Residue changes in a nanobody against a DUF5659 domain-containing protein

The target was a DUF5659 domain-containing protein known from a marine sediment metagenome, and the sequence used may be one domain of it. The binder was a nanobody of 126 residues, numbered here sequentially along the chain.

Target sequence: MYKTSDTALAAFLVTQGFPLDAIDYANPRYEFIFSDGNLDVDKIKEAATNYLIGEARVDPAVYNRVLRKLTKIVRVQGRWEQ

Starting nanobody sequence: QVQLQESGGGLVMTGGSLRLSCAVSGRTSDNYYIAWFRQAPGKEREFVSGMALSTDNTYSADSVKDRFTISRDKTKNTVYLQMNSLKPEDTAVYYCAAQPIDDLMYYKSVGAYAYWGQGTQVTVSS

A model of the two together, with the target as the first chain:
């Protein structure tokens, strides 16, 4: 299982074909949860590292659509949880 | 637009193997997630295995990950589910489903997928 509160990183992972499993709202800050599938944790960590060190590549139109979607989902949930 | 047709179901003895096929047509890009779901009698449809066509990254449910393998043939636009060491509890109708990656949330959820095949029956006898 891989978790991150970084929405931009989560959108990158979705764009790379690591589909989102769930969003956990139980913590002070929400977390995007990615599958703990039998081979994917090491590949997810590798992809996340490439993103963080500036070596990732992505289709910008697809990435932008995913990023907007995830940002809206967490913004709406945050506003309704007051 | 995207159309899915399953094949390869049938009757097989416990311990046997079966390969399901999902013919995928009508897509214009590799930005799709393809998944297999199954529905046993009296139960809800559940996620079995899936793959992202753009990267060939795969995921399988814990109950099948050591026995089932998802794969694809790019030249035939076909996704396969190889099922080995079959058990009676694997008896179900198996469905192929598809969704664009940029519109996919909670990939194990039936409601995440807009495109479905008609299903193929797998029966595992003792």
């Amino acid at each position: 299982m891989y978790k991150t509160s970084d929405t931009a990183l989560a959108a990158f992972l979705v764009t790379q074909g690591f589909p989102l499993d769930a969003i956990d709202y139980a913590n002070p800050r929400y977390e995007f949860i990615f599958s703990d599938g039998n081979l994917d944790v090491d590949k997810i960590k590798e992809a996340a590292t490439n993103y963080l060190i500036g070596e990732a590549r992505v289709d910008p139109a697809v990435y932008n659509r995913v990023l907007r979607k995830l940002t809206k989902i967490v913004r709406v949930q945050g506003r309704w949880e007051q | 637009q995207v159309q899915l047709q399953e094949s390869g179901g049938g009757l097989v003895m416990t311990g046997g193997s079966l390969r399901l096929s999902c013919a995928v047509s009508g897509r214009t890009s590799d930005n799709y997630y393809i998944a297999w779901f199954r529905q046993a009698p009296g139960k809800e449809r559940e996620f079995v295995s899936g793959m992202a066509l753009s990267t060939d990254n795969t995921y399988s449910a814990d109950s099948v990950k050591d026995r089932f393998t998802i794969s694809r043939d790019k030249t035939k636009n076909t996704v396969y589910l190889q099922m080995n060491s079959l058990k009676p509890e694997d008896t179900a109708v198996y469905y192929c489903a598809a969704q664009p990656i940029d519109d996919l949330m909670y990939y194990k959820s039936v409601g995440a997928y807009a495109y479905w095949g008609q299903g193929t029956q797998v029966t595992v006898s003792s």

All structures and binding effects described here were computed; none was measured. Each variant was compared with the working design, meaning the best design so far, and its changes were carried forward only if it was predicted to bind better.

The starting nanobody was modelled against a helical stretch around the target's V14, T15 and Q16, the loop G17 to P19 that follows it, and a second helical face bearing R65, K69, L70 and I73. In CDR1 and CDR2, the binder's Y33 and Y59 packed on P19, A52 on G17 and N57 on F18. In CDR3, I101 lay on V14 and T15, D102 and D103 formed salt bridges with R65 and K69, M105 met L70 and I73, and Y107 covered P19, L20 and D21. The site thus offered both greasy and positively charged surface, with an acidic patch near D36.

The first variant carried Y33V in CDR1. Y33 had packed on the target's P19. The Y33V variant was predicted to keep the affinity of the working design, which therefore stayed as it was. V33 made no steady contact with the target, so the ring's packing on P19 probably contributed little in this context.

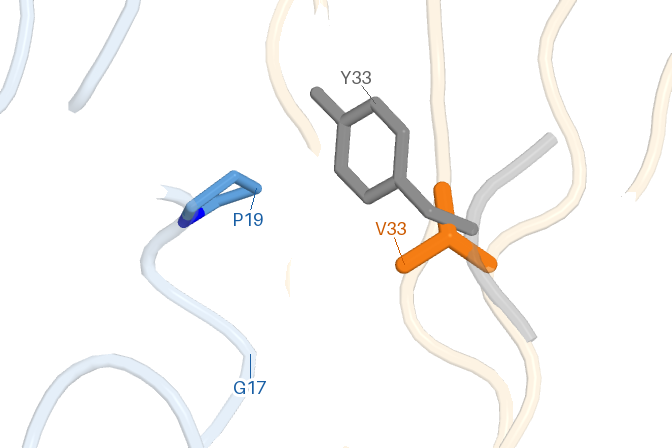
Close-up of Y33V, with the old side chain in gray, the new one in orange and the target's G17 and P19 in blue. Throughout, dashed lines are the polar contacts of just the one model drawn; a bond that most other predictions lack is treated as absent in the text.

The next change was Y107D in CDR3. Y107 had packed on P19, L20 and D21 and shared a backbone-to-backbone hydrogen bond with L20. The Y107D mutant was expected to bind the target less avidly than the working design, and it was set aside. Its modelled contacts were too uncertain to read. A likely reason is that the change removed an aromatic ring and put a negative charge near the target's D21.

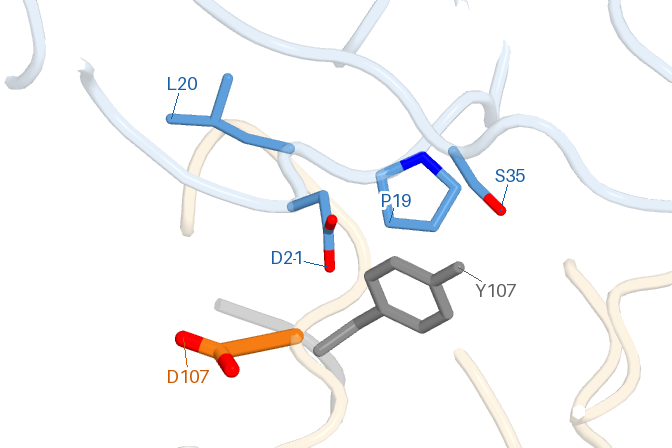
Close-up of Y107D, laid onto the earlier design's pose, with the target's P19, L20, D21 and S35.

Y107F altered the same tyrosine, with the same starting contacts, but removed only its hydroxyl group. Predicted binding strength for the Y107F variant seemed level with that of the working design, which was retained. F107 still packed on P19 and D21 and kept the backbone hydrogen bond with L20. The ring, rather than the hydroxyl, was probably what mattered here.

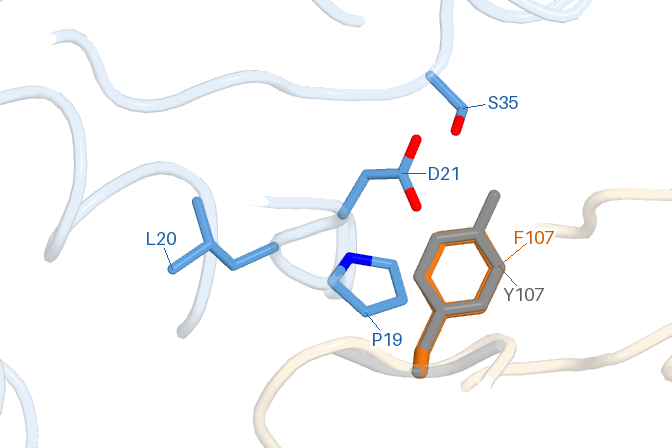
Close-up of Y107F with the target's P19, L20, D21 and S35.

Three changes then came together: N57F in CDR2, with Y107G and K108R in CDR3. N57 had packed on F18, Y107 had its contacts with P19, L20 and D21, and K108 had only grazed D21. The computed binding call for N57F + Y107G + K108R was a loss, and none of the three was kept. No reliable contacts were modelled for the new residues. Glycine's lack of a side chain at 107 may have contributed, but the variant could not separate the three effects.

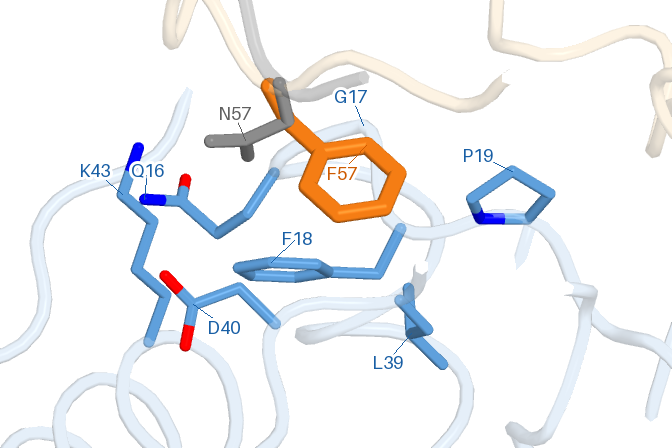
Close-up of N57F with the target's Q16, G17, F18, P19, L39, D40 and K43.

The following variant joined N31R in CDR1 to D102F and Y107I in CDR3. N31 had lain lightly against V62, D102 had packed on R65 and formed a salt bridge with it, and Y107 had covered P19, L20 and D21. The N31R + D102F + Y107I variant was predicted to lose affinity for the target, so the working design stood. The new contacts could not be modelled with confidence. Phenylalanine cannot replace the negative charge that D102 offered R65, which may explain part of the loss.

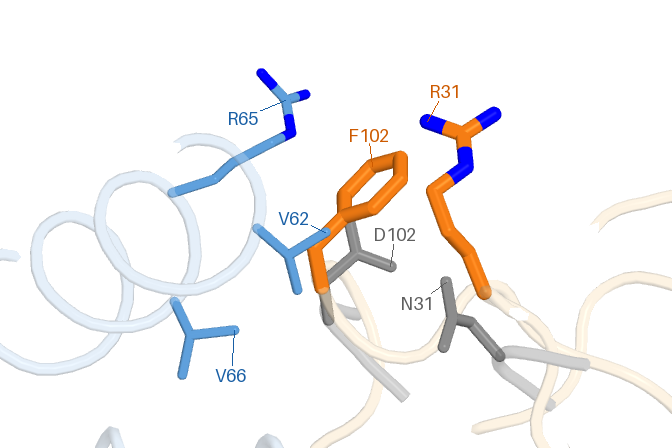
Close-up of D102F and N31R with the target's V62, R65 and V66.

Y59F in CDR2 was paired with L104I in CDR3. Y59 had packed on P19, while L104 had only slight contact with P19 and K69. The Y59F + L104I mutant was expected to bind just as the working design did, and the changes were not carried forward. F59 packed on P19 and L39, I104 on K69 and W80, and the binder's Y106 also reached W80. These added contacts brought no predicted benefit, and the model did not show why.

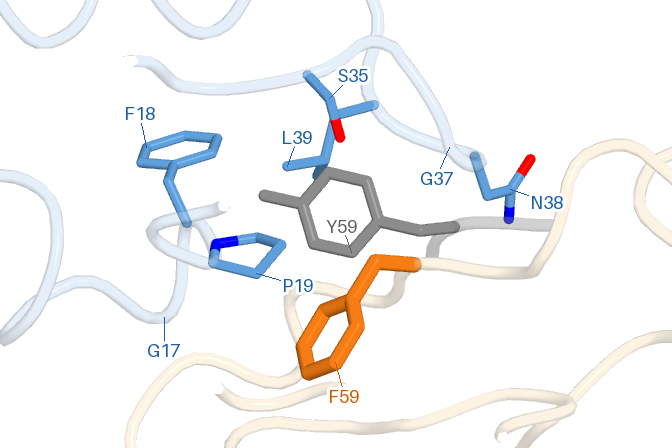
Close-up of Y59F with the target's G17, F18, P19, S35, G37, N38 and L39.

Next came N31Y in CDR1 with D102E and D103N in CDR3. N31 had barely met V62, D102 had its salt bridge with R65, and D103 had one with K69. Predicted binding strength for N31Y + D102E + D103N seemed far higher than for the working design, and all three changes were carried forward. Y31 packed on T15, V58, D59 and V62 and its side chain hydrogen-bonded to the backbone of D59. E102 kept the salt bridge with R65, and its backbone hydrogen-bonded to K69, whereas N103 only brushed K69. The large aromatic side chain at 31 probably helped by covering more of the target, but the three contributions were not isolated.

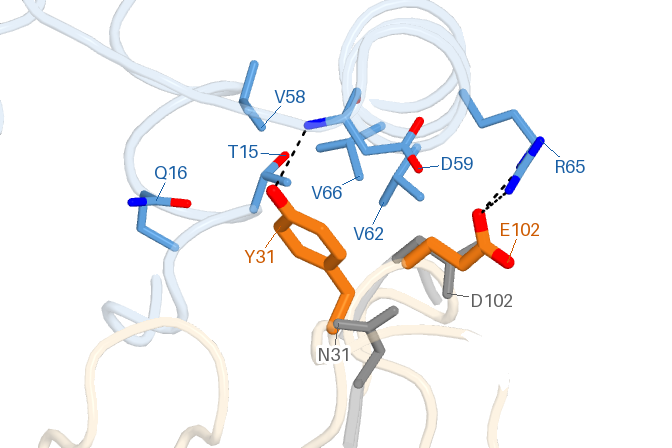
Close-up of D102E and N31Y with the target's T15, Q16, V58, D59, V62, R65 and V66.

From this new working design, S54R was tried in CDR2. The side chain of S54 had hydrogen-bonded to the backbone of Q16. The binding call for S54R was a predicted gain, and R54 was carried forward. It packed on Q16, hydrogen-bonded to that residue and also to the backbone of R57. The likely advantage was a longer side chain able to serve both places at once.

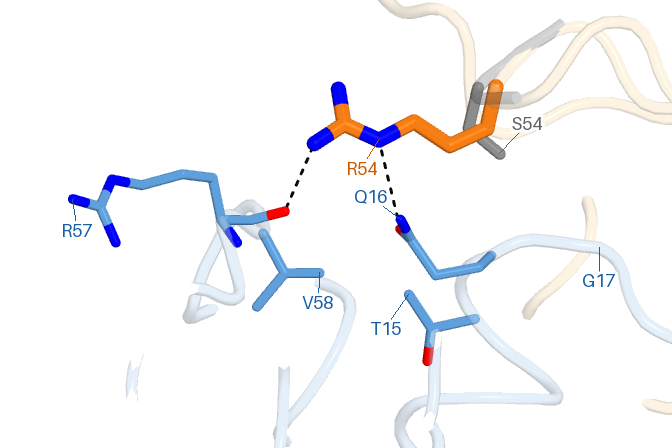
Close-up of S54R with the target's T15, Q16, G17, R57 and V58.

The next variant combined two CDR3 changes, I101Q and Y107S. I101 had packed on V14 and T15; Y107, in the updated pose, packed on P19 and D36 and hydrogen-bonded to D36. The I101Q + Y107S variant was predicted to lose much of its affinity, and the working design was unchanged. Q101 hydrogen-bonded to the backbone of V14 and T15, S107 kept only packing on P19, and the pose shifted, costing R54 its hydrogen bond to Q16. Polar glutamine was probably a poor substitute for isoleucine beside V14, although the serine change clouds that reading.

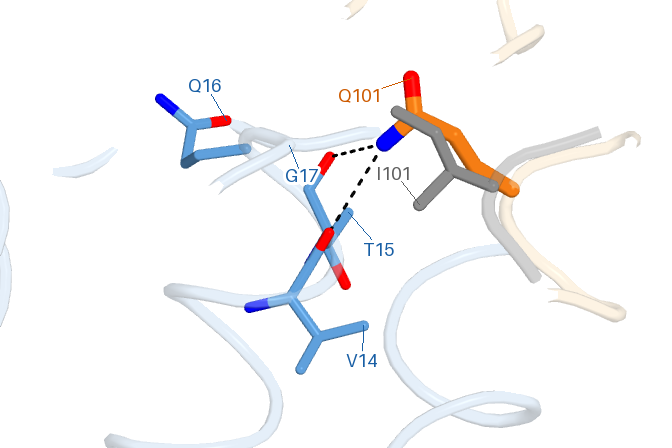
Close-up of I101Q with the target's V14, T15, Q16 and G17.

I101W then tested the same position alone, replacing the isoleucine that packed on V14 and T15. The I101W mutant was expected to bind far less avidly than the working design, and it was not kept. W101 packed on G17 instead, while Y31 lost its packing on T15 and V58 and its hydrogen bond to the backbone of D59. Tryptophan was probably too bulky for this place.

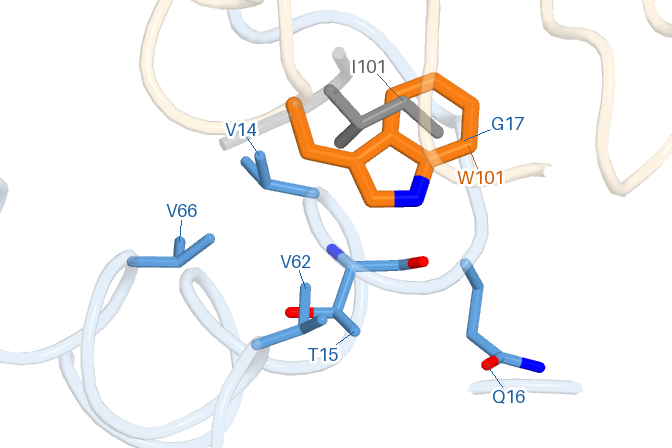
Close-up of I101W with the target's V14, T15, Q16, G17, V62 and V66.

Y107F was tried again, now in the improved background, where Y107 packed on P19 and D36 and hydrogen-bonded to D36. Predicted binding strength for this Y107F variant seemed level with the working design, which kept its tyrosine. F107 still packed on P19 and D36, and the binder's K108 gained a salt bridge with D36. The retained ring, perhaps helped by that salt bridge, could account for the unchanged result.

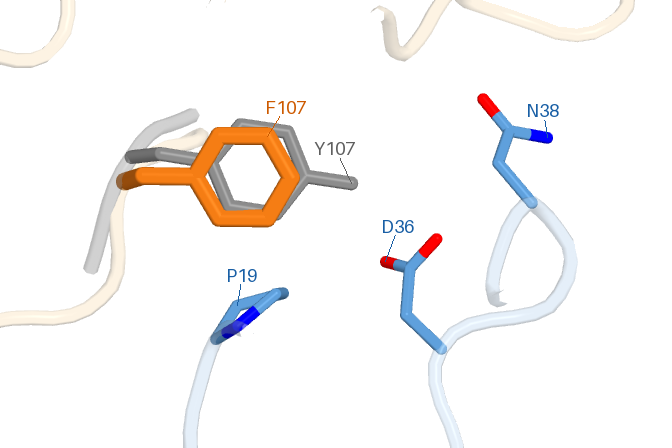
Close-up of Y107F with the target's P19, D36 and N38.

Y31W in CDR1 was joined to R54K in CDR2. Y31 had packed on T15, V58, D59 and V62 and hydrogen-bonded to the backbone of D59; R54 had held Q16 and the backbone of R57. The computed binding call for Y31W + R54K was a loss, and both original residues stayed. W31 kept most of the packing but not the hydrogen bond, K54 made no steady contact, and the pose shifted. Positive charge alone apparently did not replace arginine's contacts, though the tryptophan may also have contributed.

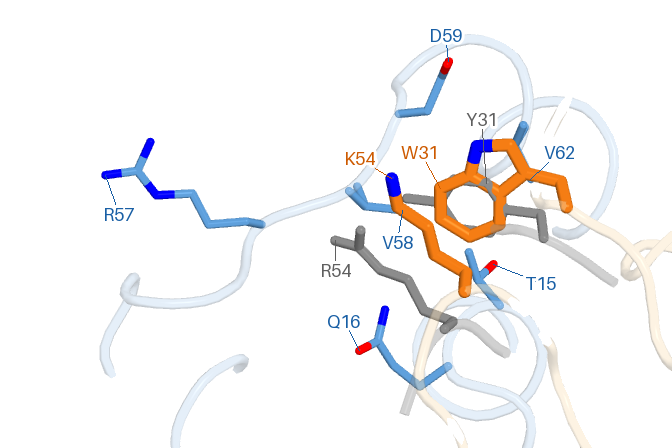
Close-up of Y31W and R54K with the target's T15, Q16, R57, V58, D59 and V62.

R54E changed only the CDR2 arginine, which had packed on and hydrogen-bonded to Q16 and hydrogen-bonded to the backbone of R57. The R54E variant was predicted to lose affinity for the target, leaving R54 in place. E54 only skimmed T15 and Q16. The shorter, acidic side chain probably could not make the arginine's contacts.

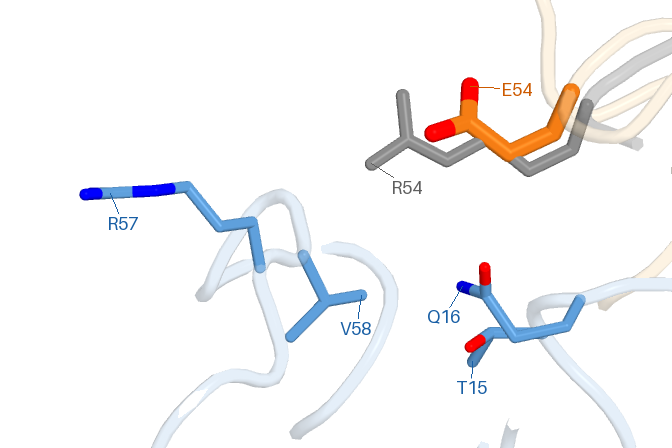
Close-up of R54E with the target's T15, Q16, R57 and V58.

Another triple variant carried Y31S, A52V and Y107K. Y31 had its broad contacts with T15, V58, D59 and V62, A52 packed on G17, and Y107 held P19 and D36. The Y31S + A52V + Y107K mutant was expected to bind far less avidly than the working design, and it was dropped. S31 and K107 made no steady contact, although V52 packed on both G17 and P19. The pose shifted, and R54 lost its hydrogen bonds. Losing two aromatic side chains probably outweighed the small gain at 52.

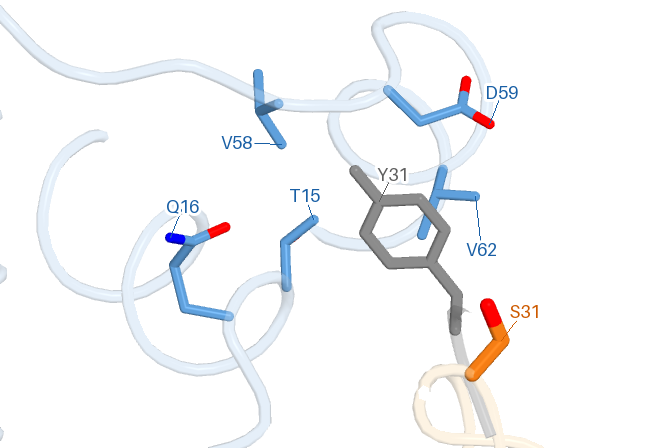
Close-up of Y31S with the target's T15, Q16, V58, D59 and V62.

R54L in CDR2 was next combined with E102R in CDR3. R54 had bonded to Q16 and the backbone of R57, and E102 had formed a salt bridge with R65 and a hydrogen bond from its own backbone to K69. Predicted binding strength for R54L + E102R seemed far lower than for the working design, which remained in place. The new contacts were not modelled reliably. Placing a positive charge at 102, opposite the target's R65, was probably unfavorable, while leucine also gave up arginine's hydrogen bonds.

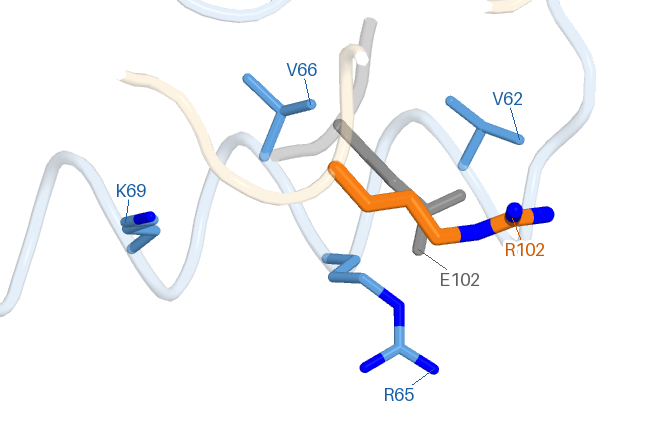
Close-up of E102R with the target's V62, R65, V66 and K69.

Y31V in CDR1 and L104Y in CDR3 were then tried together. Y31 had packed on T15, V58, D59 and V62 with its hydrogen bond to the backbone of D59, and L104 had packed on V66, K69, L70 and W80. The binding call for Y31V + L104Y was a large predicted loss, and neither change was kept. No trustworthy contacts emerged for V31 or Y104. Valine is smaller than tyrosine and cannot form its side-chain hydrogen bond, a plausible part of the cost.

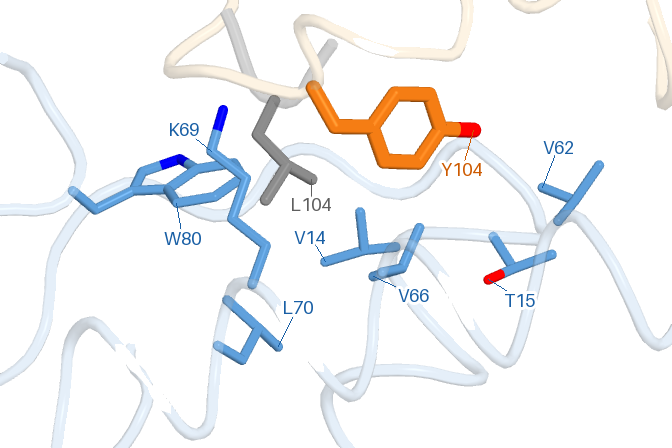
Close-up of L104Y with the target's V14, T15, V62, V66, K69, L70 and W80.

The next CDR3 pair was N103Y + Y107N. N103 had barely met K69, while Y107 had packed on P19 and D36 and hydrogen-bonded to D36. The N103Y + Y107N variant was predicted to lose affinity, and the working design was retained. Y103 had no more than N103's slight contact, and N107 kept packing on P19 but lost D36. The missing ring at 107 was the likelier cause, though the pair left this unproven.

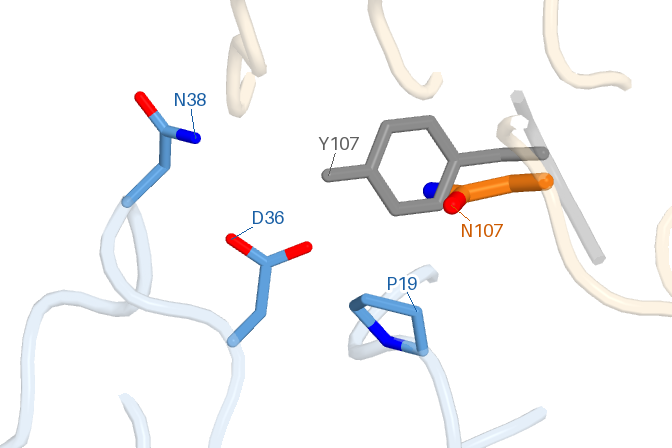
Close-up of Y107N with the target's P19, D36 and N38.

I101V was paired with Y106G, again within CDR3. I101 had packed on V14 and T15, and Y106 on Q82. The I101V + Y106G mutant was expected to bind more avidly than the working design, and both changes were carried forward. V101 packed on T15, and G106 lay only lightly against P19. Elsewhere, L104 gained V14 but lost V66, and Y107 added a hydrogen bond to N38. Valine probably suited position 101 by staying compact and greasy, but the gain could not be divided between the two changes.

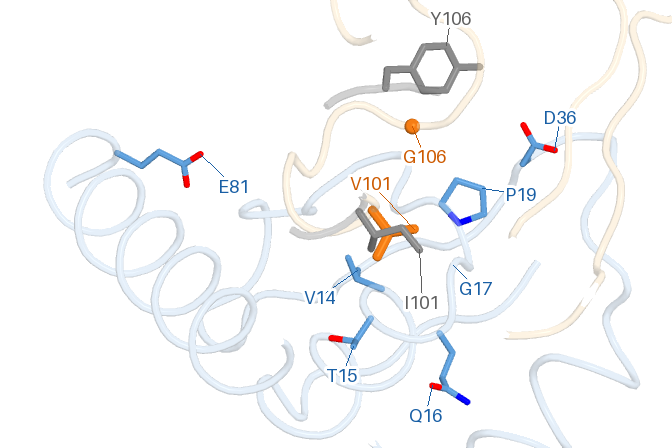
Close-up of I101V and Y106G with the target's V14, T15, Q16, G17, P19, D36 and E81.

Y31R, R54K and Y107D were then combined. Y31 had covered T15, V58, D59 and V62, R54 had held Q16 and the backbone of R57, and Y107 had packed on P19 and D36 and hydrogen-bonded to D36 and N38. Predicted binding strength for Y31R + R54K + Y107D seemed far lower than for the working design, so none was adopted. The new contacts were unclear. An acid at 107 facing the target's D36 was probably unfavorable, but the other changes may have mattered as much.

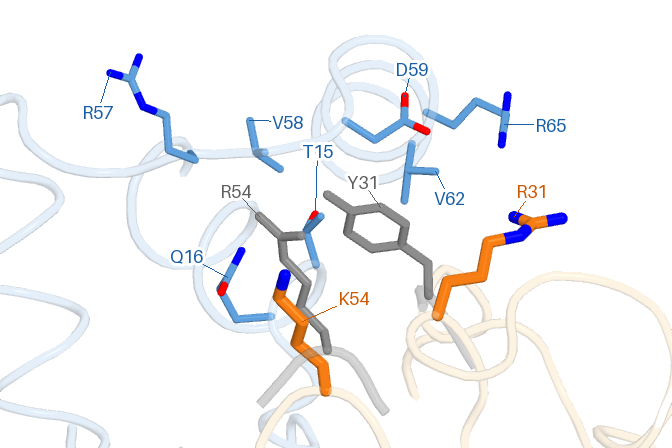
Close-up of Y31R and R54K with the target's T15, Q16, R57, V58, D59, V62 and R65.

The overall best was therefore the design carrying N31Y, S54R, I101V, D102E, D103N and Y106G, predicted to bind far more strongly than the starting nanobody.

Final nanobody sequence: QVQLQESGGGLVMTGGSLRLSCAVSGRTSDYYYIAWFRQAPGKEREFVSGMALRTDNTYSADSVKDRFTISRDKTKNTVYLQMNSLKPEDTAVYYCAAQPVENLMGYKSVGAYAYWGQGTQVTVSS

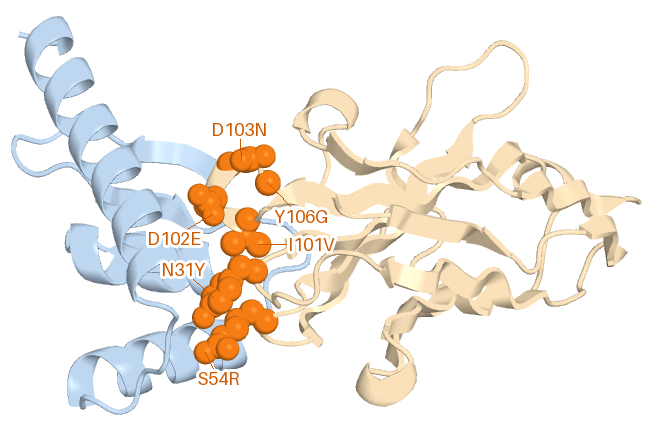
The whole final complex, with the target in pale blue, the binder in pale orange and the side chains that differ from the start as orange spheres.

Taken together, the predictions favored a binder that met this target with a few well-matched side chains. At 31, they favored tyrosine, spread over T15, V58, D59 and V62; tryptophan, serine, valine and arginine all appeared in weaker variants, though always beside other changes. At 54, the evidence was cleaner: arginine improved on serine, and glutamate alone was worse. Lysine and leucine also failed there, but in company.

At 101, a compact, greasy residue was favored against V14 and T15. Tryptophan alone was strongly unfavorable, and glutamine failed in a pair. At 102, an acid was favored opposite R65, since phenylalanine and arginine both occurred in losing combinations. At 107, an aromatic ring against P19 was favored: phenylalanine matched tyrosine twice, aspartate alone was worse, and every other non-aromatic replacement sat in a losing group.

Other positions looked more forgiving or remained unresolved. Valine at 33 and the Y59F + L104I pair were tolerated in the starting design, but were not retested later. The separate effects of N103 and G106 remained unknown. What the predictions advised against was an acid at 54 or 107, bulk at 101, and, less certainly, a positive charge at 102 or the loss of the aromatic ring at 31.